Designing a nanobody against a PqqD family chaperone

The target is a PqqD family peptide modification chaperone from Niveispirillum sp. SYP-B3756.

Target sequence: MFLLQTGAIMTITSETRISQASPPPLFSEVDDEVVMLDVISGCYYNLDPVGSDIWKRLQNVMSVGELCAALQRDYNADAETIQHDVIPWLDQMLERDLIIIIN

Starting nanobody, numbered sequentially rather than by an antibody scheme: EVQLVESGGGQVETGGSLRLSCQASGSTFLIRAMAWFRQRPGKEREFVATILMETDSTTYGSSVKGRFTISRDNAKSTVYLQMNSLKPEDTAVYYCYARMRGRVSWGQGTQVTVSS

Backbone model:
């Protein structure tokens, strides 16, 4: 039986490993922003420059901790700020089926 | 965990019809969308059709729109692809796909061969 349920929360931690969905949505880049079409949902999405940077990094599997560390380094931002901004963004991407959790 | 098994593939002449089935098992209540993809000889996997479990909304690839219909039987945890007016270019391995939050599953594929 196919039923959509809102059940147990899948918690994102620093050990959570993630990547772009497979197959990834169709996308192109306009002015450093990714524009995507998810053919499964029929939805279009636009990512700002920081989100687009994260999206492109997720072509390879990364842990959330690795992603946050790289962003701290590349944007000269403290760990608390990065984690506070990145976790909700990742949760939104999961809810939209644009990324997947590995293991 | 969700497992997908395709069936119904085979050989058919141009203009003919086939119905593919994909039976899902395991945590099927978590599935948010089911889809069919195909891989034509020498090409990458391409989108064919999808159905959203919450809304029954369907979407089709441009090359199959009007000829193929995706549908489901919730009681049997099964999704179907009715393929009509088949053409030689529809020859491919057809894969069932399921999407859950943060996860996807693929079937092993079933061969469809459309002869001239």
């Amino acid at each position: 039986m196919f039923l959509l349920q809102t059940g147990a929360i899948m918690t994102i931690t620093s050990e959570t490993r993630i990547s772009q969905a497979s197959p990834p949505p169709l996308f192109s880049e306009v002015d450093d922003e990714v524009v995507m079409l998810d053919v499964i949902s029929g939805c279009y999405y636009n990512l700002d420059p920081v989100g687009s940077d994260i999206w492109k990094r997720l072509q390879n599997v990364m842990s959330v901790g690795e992603l946050c560390a790289a962003l701290q380094r590349d944007y000269n931002a403290d760990a608390e700020t990065i984690q506070h901004d990145v976790i909700p963004w990742l949760d939104q991407m999961l809810e939209r089926d644009l990324i997947i959790i590995i293991n | 965990e969700v497992q997908l098994v395709e069936s119904g593939g085979g050989q058919v002449e141009t203009g003919g019809s086939l119905r593919l089935s994909c039976q899902a098992s395991g945590s099927t209540f978590l599935i948010r969308a089911m889809a069919w993809f195909r891989q034509r000889p020498g090409k990458e996997r391409e989108f064919v059709a999808t159905i959203l479990m919450e809304t029954d909304s369907t979407t089709y690839g441009s090359s199959v729109k009007g000829r193929f219909t995706i549908s489901r039987d919730n009681a049997k945890s099964t999704v179907y692809l009715q393929m009509n007016s088949l053409k030689p270019e529809d020859t491919a391995v057809y894969y069932c796909y399921a999407r859950m939050r943060g996860r996807v599953s693929w079937g092993q594929g079933t061969q469809v061969t459309v002869s001239s």

All structures and outcomes here are computed predictions, not measurements.

The first mutant puts tyrosine in place of Arg103 and arginine in place of Val104, both in the nanobody's CDR3 loop. The modelled interface improves, and both mutations are carried forward. The old residues only graze the target, whereas Tyr103 rests against the target's Ile101, and Arg104 lies along its Ile100 and hydrogen bonds to the backbone of its Asp97. An aromatic ring and arginine's long stem can both cover hydrophobic strand residues, which may explain the gain, though neither mutation can be credited alone.

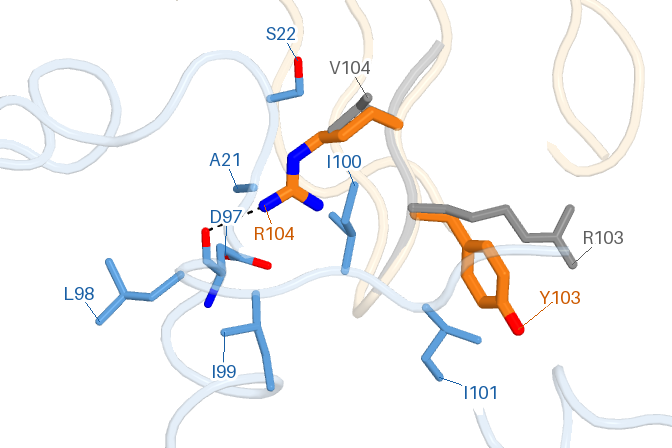
Tyrosine in place of Arg103 and arginine in place of Val104, with old side chains gray, new ones orange and target residues, including Asp97, Ile100 and Ile101, blue. Only one of the repeated predictions is pictured each time, with dashes for its possible hydrogen bonds; the text counts only contacts that most of the models share.

Glutamate in place of Ala35, in CDR1, scores far below the best design so far. The alanine sits at the edge of the target's Ile40, and the mutant has no reliably predicted placement. A larger, charged side chain probably fits poorly beside this hydrophobic loop residue.

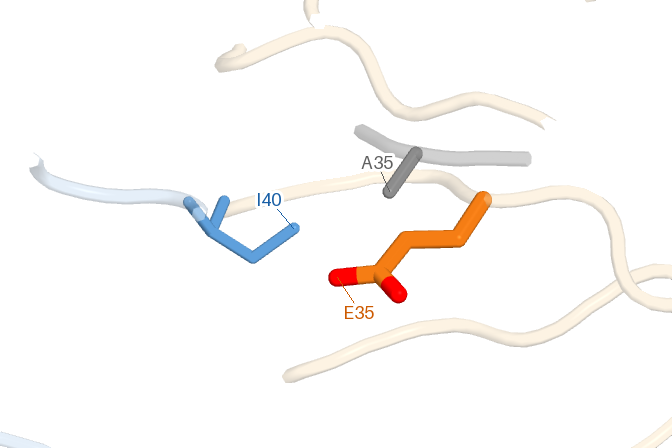
Glutamate in place of Ala35, beside the target's Ile40.

With valine in place of Thr28, also in CDR1, the modelled interface is essentially unchanged. Neither of these similarly shaped residues keeps a lasting contact with the target. Elsewhere, the binder's Phe37 loses touch with the target's Ile40 at no evident cost. Thr28 stays.

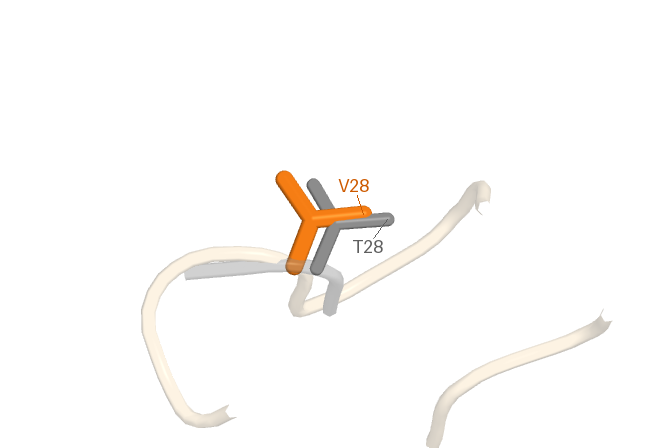
Valine in place of Thr28, with no target residue near enough to show.

The next mutant has lysine in place of Arg32 in CDR1 and serine in place of Leu52 in CDR2, and it is predicted to destabilize the complex. Arg32 forms salt bridges with the target's Glu95 and Asp97 and hydrogen bonds to the Glu95 backbone. Lysine, lacking arginine's broad, branched tip, keeps only the Asp97 bridge. The small, polar serine gives up leucine's contact with the target's Ile40. Either loss could be responsible, and neither mutation is kept.

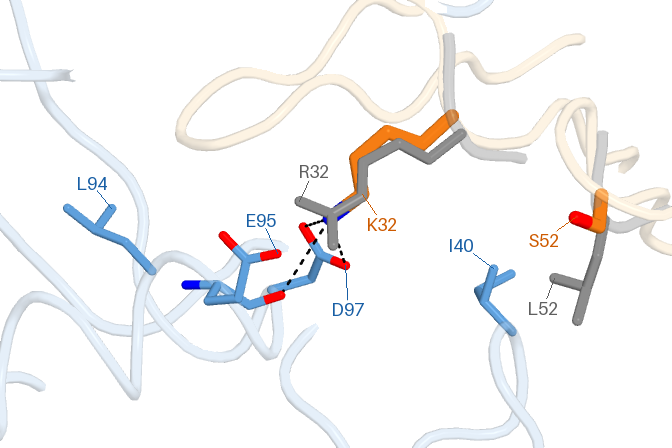
Lysine in place of Arg32 and serine in place of Leu52, with the target's Ile40, Glu95 and Asp97.

With phenylalanine in place of Ala33, in CDR1, the modelled interface deteriorates sharply. Like Ala35, this alanine just brushes the target's Ile40, and the mutant yields no dependable model of the complex. Phenylalanine is chemically suited to isoleucine, so the likelier problem is a lack of room.

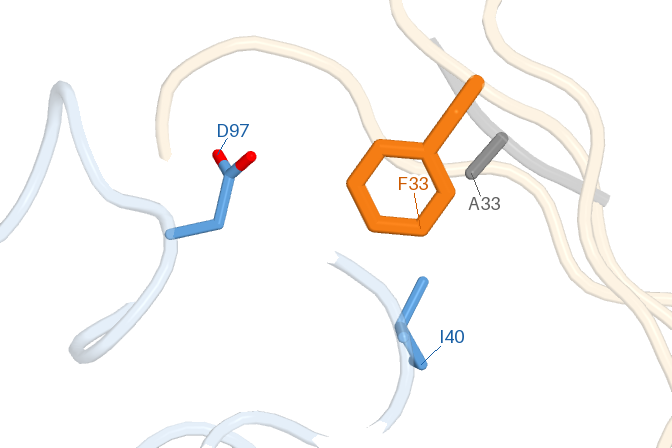
Phenylalanine in place of Ala33, near the target's Ile40 and Asp97.

Serine in place of Phe29, in CDR1, scores above the best design so far and is carried forward. Neither residue consistently touches the target, and the binder's Phe37 even loses its contact with the target's Ile40, so the contacts do not explain the gain.

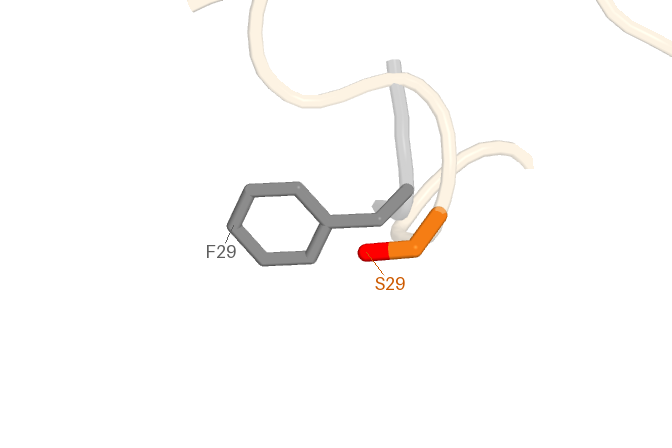
Serine in place of Phe29, with no target residue close enough to appear.

Lysine in place of Arg32, together with tyrosine in place of Arg101 in CDR3, is predicted to destabilize the complex greatly. The binder's Arg101 meets a target helix, forming salt bridges with Asp91 and Glu95 and leaning on Leu94. Tyrosine touches Leu94 and Glu95 but has no charge to offer the acids, while Lys32 again bridges only to the target's Asp97. Nearby, the binder's Leu52 leaves the target's Ile40 and Ser41 as its Phe37 and Phe47 meet Ile40. Lost charge pairing is a plausible cause.

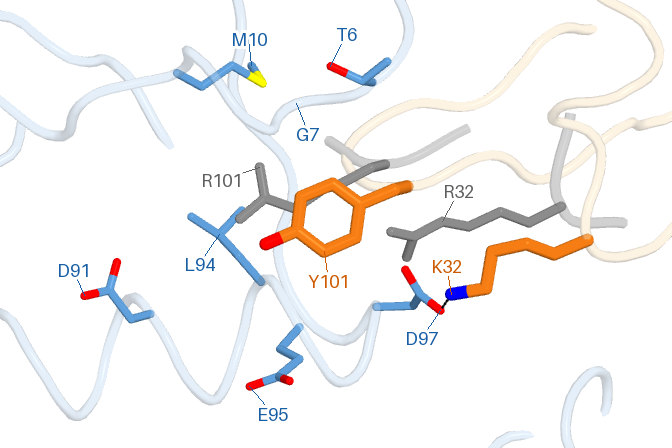
Lysine in place of Arg32 and tyrosine in place of Arg101, with the target's Asp91, Leu94, Glu95 and Asp97.

A mutant with asparagine in place of Leu52 in CDR2 and serine in place of Tyr97 in CDR3 scores far below the best design so far. Both original residues lie against the target's Ile40, and Leu52 also reaches its Ser41. The mutant cannot be placed with confidence. Small polar side chains probably leave Ile40 poorly covered, although the share of each mutation is unknown.

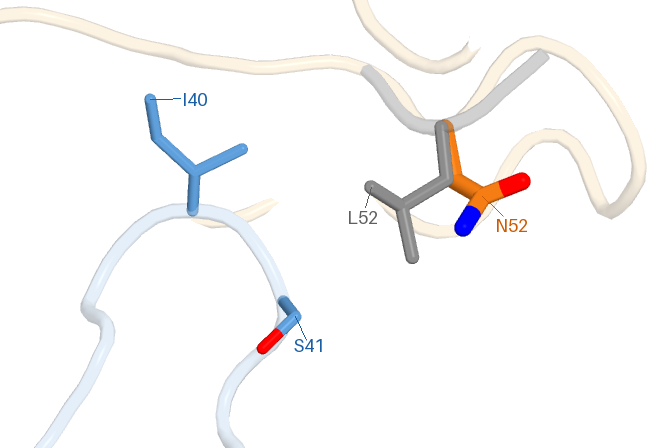
Asparagine in place of Leu52, laid onto the earlier design's pose beside the target's Ile40 and Ser41.

Methionine in place of Gly102, in CDR3, makes the modelled interface deteriorate severely. The glycine's backbone hydrogen bonds to the backbone of the target's Ile101, in a strand, and with methionine no trustworthy arrangement emerges. Glycine has no side chain and can adopt unusual backbone angles, and either property may permit this close approach.

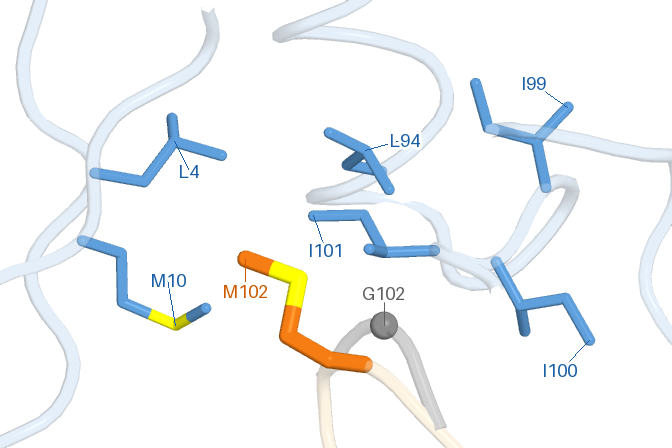
Methionine in place of Gly102, with the target's Met10, Leu94 and Ile99 to Ile101.

Isoleucine in place of Gly102 is also predicted to destabilize the complex strongly, again leaving the nanobody's position uncertain. Although the neighboring target residues are hydrophobic, a side chain that branches next to the backbone seems ill suited to the pairing with the target's Ile101.

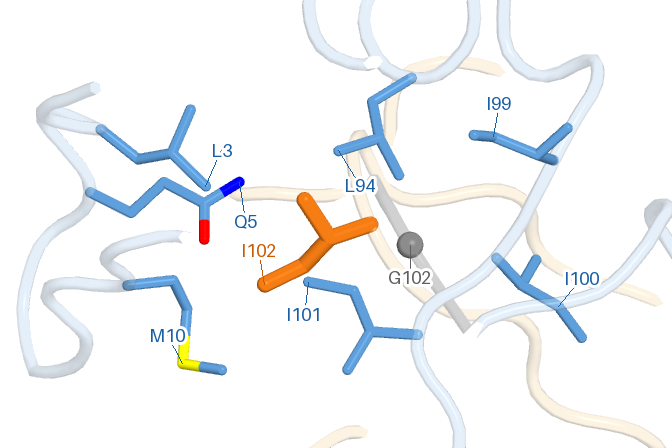
Isoleucine in place of Gly102, with the target's Met10, Leu94 and Ile99 to Ile101.

Tyrosine in place of Arg101, this time alone, scores far below the best design so far. The nanobody shifts, and the ring touches the target's Met10, Asp91, Leu94 and Glu95, with a hydrogen bond to Asp91. New hydrogen bonds also link the binder's Tyr97 and Gly102 to the target's Asp97 and Leu94, respectively. But Arg101's salt bridges are gone, and the binder's Arg32 loses its Asp97 bridge and its bond to the Glu95 backbone. The added contacts apparently cannot replace a positive charge on this acidic helix, even when Arg32 is left unmutated.

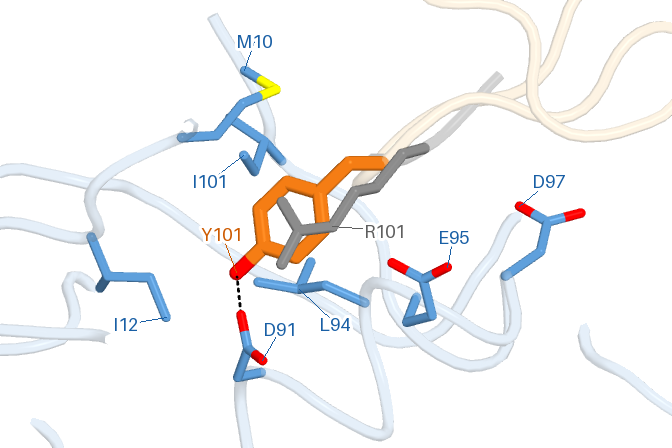
Tyrosine in place of Arg101, with the target's Met10, Asp91, Leu94 and Glu95.

With serine in place of Thr59 in CDR2 and valine in place of Gly102, the modelled interface deteriorates greatly. Residue 59 only skims the target's Val39 in either form. Val102 keeps the backbone bond to the target's Ile101 and nestles against that residue and Met10. However, the binder's Arg32 loses its bridge to the target's Glu95, and its Leu52 and Tyr97 part from Ser41 and Ile40, respectively. Given the other Gly102 mutants, valine is the likelier cause, perhaps fitting locally at the expense of contacts farther away.

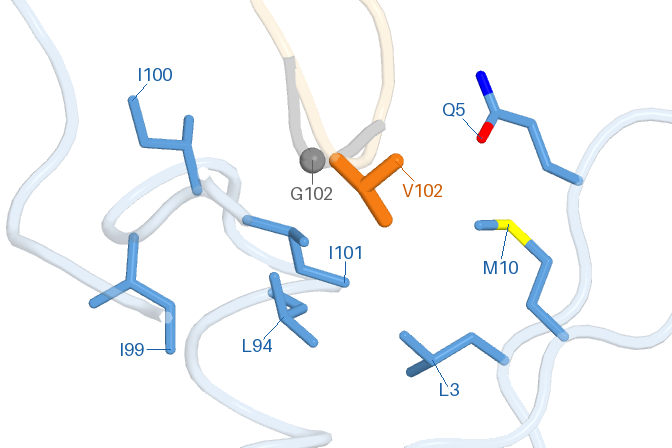
Valine in place of Gly102, near the target's Met10, Leu94 and Ile101.

Alanine in place of Thr50, in CDR2, is predicted to stabilize the complex and joins the best design so far. Both residues touch the target's Ile40. With alanine, the binder's framework residues Phe37 and Phe47 also reach Ile40, and its Thr59 gains a hydrogen bond to the backbone of the target's Val39. Trimming the side chain seems to let this target loop settle more snugly against the nanobody.

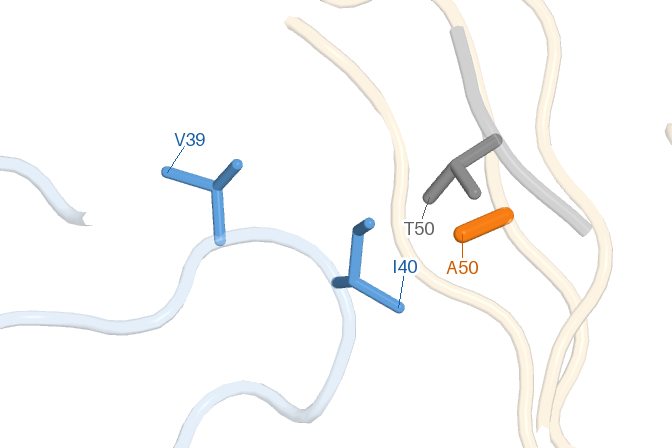
Alanine in place of Thr50, beside the target's Val39 and Ile40.

Leucine in place of Thr59, combined with asparagine in place of Arg99 in CDR3, scores far below that design. Thr59 hydrogen bonds to the backbone of the target's Val39 and Ile40, while Arg99 forms a salt bridge with the target's Asp38 and lies across its Ile40 and Asp97. The mutant has no reliable placement. Leucine lacks the hydroxyl and asparagine lacks the charge and reach, so either could contribute.

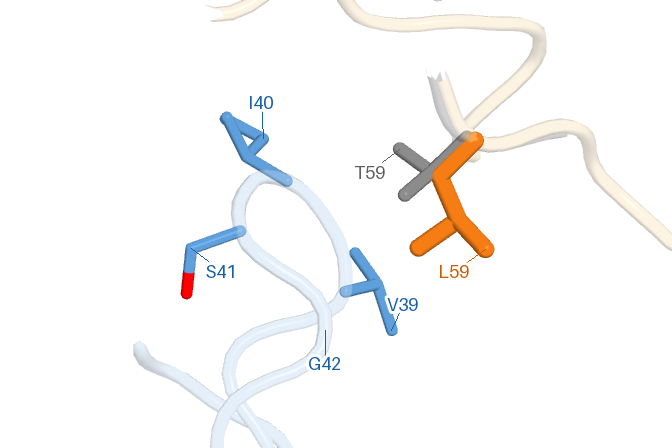
Leucine in place of Thr59, laid onto the earlier design's pose with the target's Val39 to Gly42.

Arginine in place of Gly102 is predicted to destabilize the complex severely. The backbone bond to the target's Ile101 disappears, and the new side chain makes only glancing contact with that residue and Met10. The binder's Arg32 also loses its bridge to the target's Glu95, and its Arg101 lets go of Asp91 and Leu94. Long or short, charged or hydrophobic, no side chain tried here seems to be accommodated.

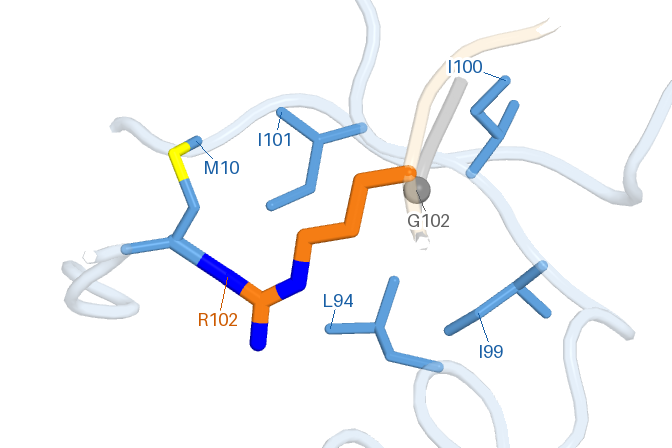
Arginine in place of Gly102, with the target's Met10, Leu94 and Ile101.

With valine in place of Leu30 in CDR1 and isoleucine in place of Tyr97 in CDR3, the modelled interface deteriorates. Residue 30 is peripheral, grazing the target's Phe2 before and Gly7 after. The Tyr97 ring spans the target's Pro23 and Ile40, whereas isoleucine holds on to neither. That shorter reach is the more likely explanation, despite a new contact between the binder's Ala35 and Ile40.

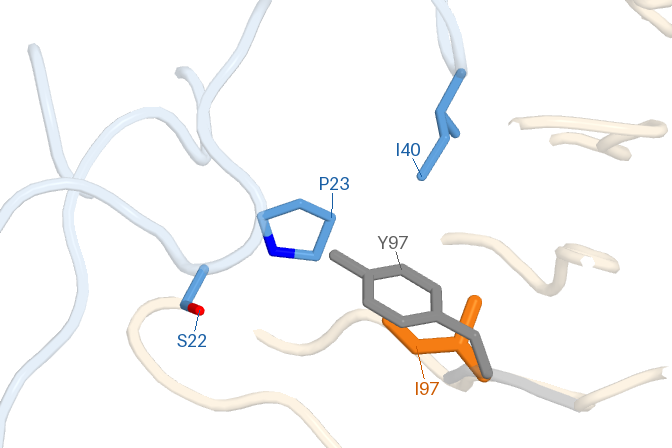
Isoleucine in place of Tyr97, with the target's Ser22, Pro23 and Ile40.

Tyrosine in place of Ala50, in CDR2, scores far below the best design so far. Alanine sits directly against the target's Ile40, and with tyrosine the complex can no longer be modelled confidently. Alanine is favored over threonine and the large ring fares badly, which suggests that space here is tight.

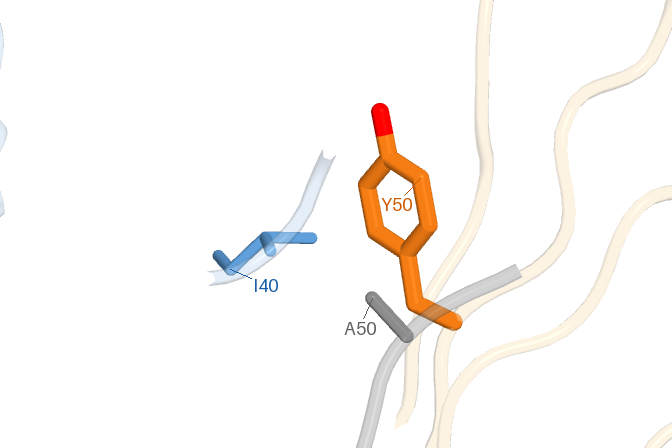
Tyrosine in place of Ala50, next to the target's Ile40.

Tyrosine in place of Arg99, in CDR3, is predicted to destabilize the complex greatly, and no convincing arrangement is found. A ring might cover the target's Ile40 as arginine's stem does, but it cannot form the salt bridge to Asp38. As with asparagine earlier, a neutral residue appears a poor match for a spot flanked by the target's Asp38 and Asp97.

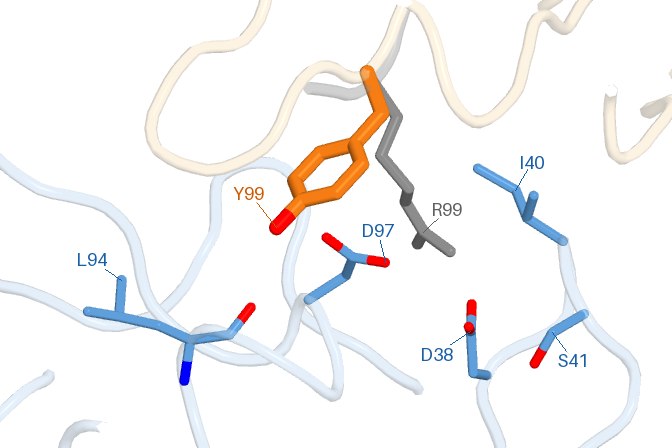
Tyrosine in place of Arg99, laid onto the earlier design's pose with the target's Asp38, Ile40 and Asp97.

Phenylalanine in place of Thr59, in CDR2, scores below the best design so far. The ring lies along the target's Ile40, Ser41 and Gly42, but threonine's hydrogen bonds to the Val39 and Ile40 backbone are lost. This stretch of loop seems better served by a hydroxyl than by extra nonpolar surface.

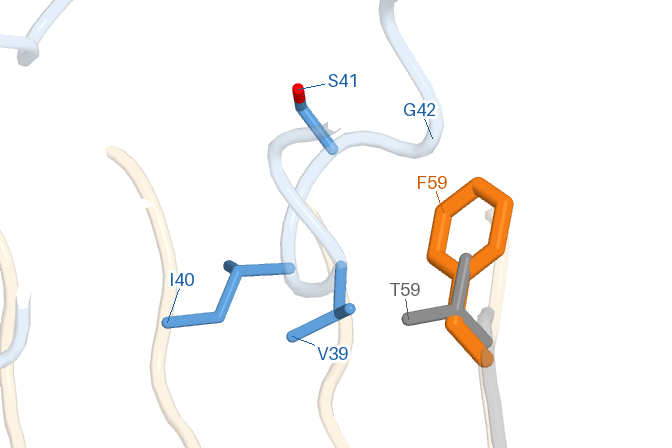
Phenylalanine in place of Thr59, along the target's Val39 to Gly42.

The best design overall has serine in place of Phe29, alanine in place of Thr50, tyrosine in place of Arg103 and arginine in place of Val104. It scores far above the starting nanobody, and its interface is predicted with confidence.

Final sequence: EVQLVESGGGQVETGGSLRLSCQASGSTSLIRAMAWFRQRPGKEREFVAAILMETDSTTYGSSVKGRFTISRDNAKSTVYLQMNSLKPEDTAVYYCYARMRGYRSWGQGTQVTVSS

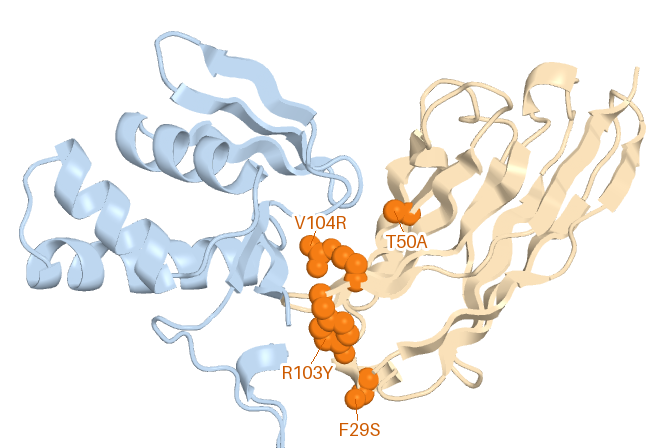
The whole final complex, with the target pale blue, the binder pale orange and the side chains that differ from the start as orange spheres.

The predictions favor a binder that surrounds the target's Ile40 with hydrophobic side chains while leaving it room. The binder's Phe37, Phe47, Leu52 and Tyr97 provide that surface, and Phe37, Tyr97 and Trp106 also cover the target's Pro23. Small alanines are preferred at binder positions 33, 35 and 50, and threonine at 59 supplies hydrogen bonds to the loop's backbone.

They also favor arginines facing the target's acids: Arg32 for Glu95 and Asp97, Arg99 for Asp38, and Arg101 for Asp91 and Glu95. At the target's strand, they favor glycine at 102 for backbone pairing, with Tyr103 and Arg104 together covering Ile101 and Ile100. The changes they disfavor are bulk or charge at those alanines, neutral replacements for Arg99 or Arg101, any of the tested side chains at 102, and trading a well-placed salt bridge or hydrogen bond for more nonpolar contact.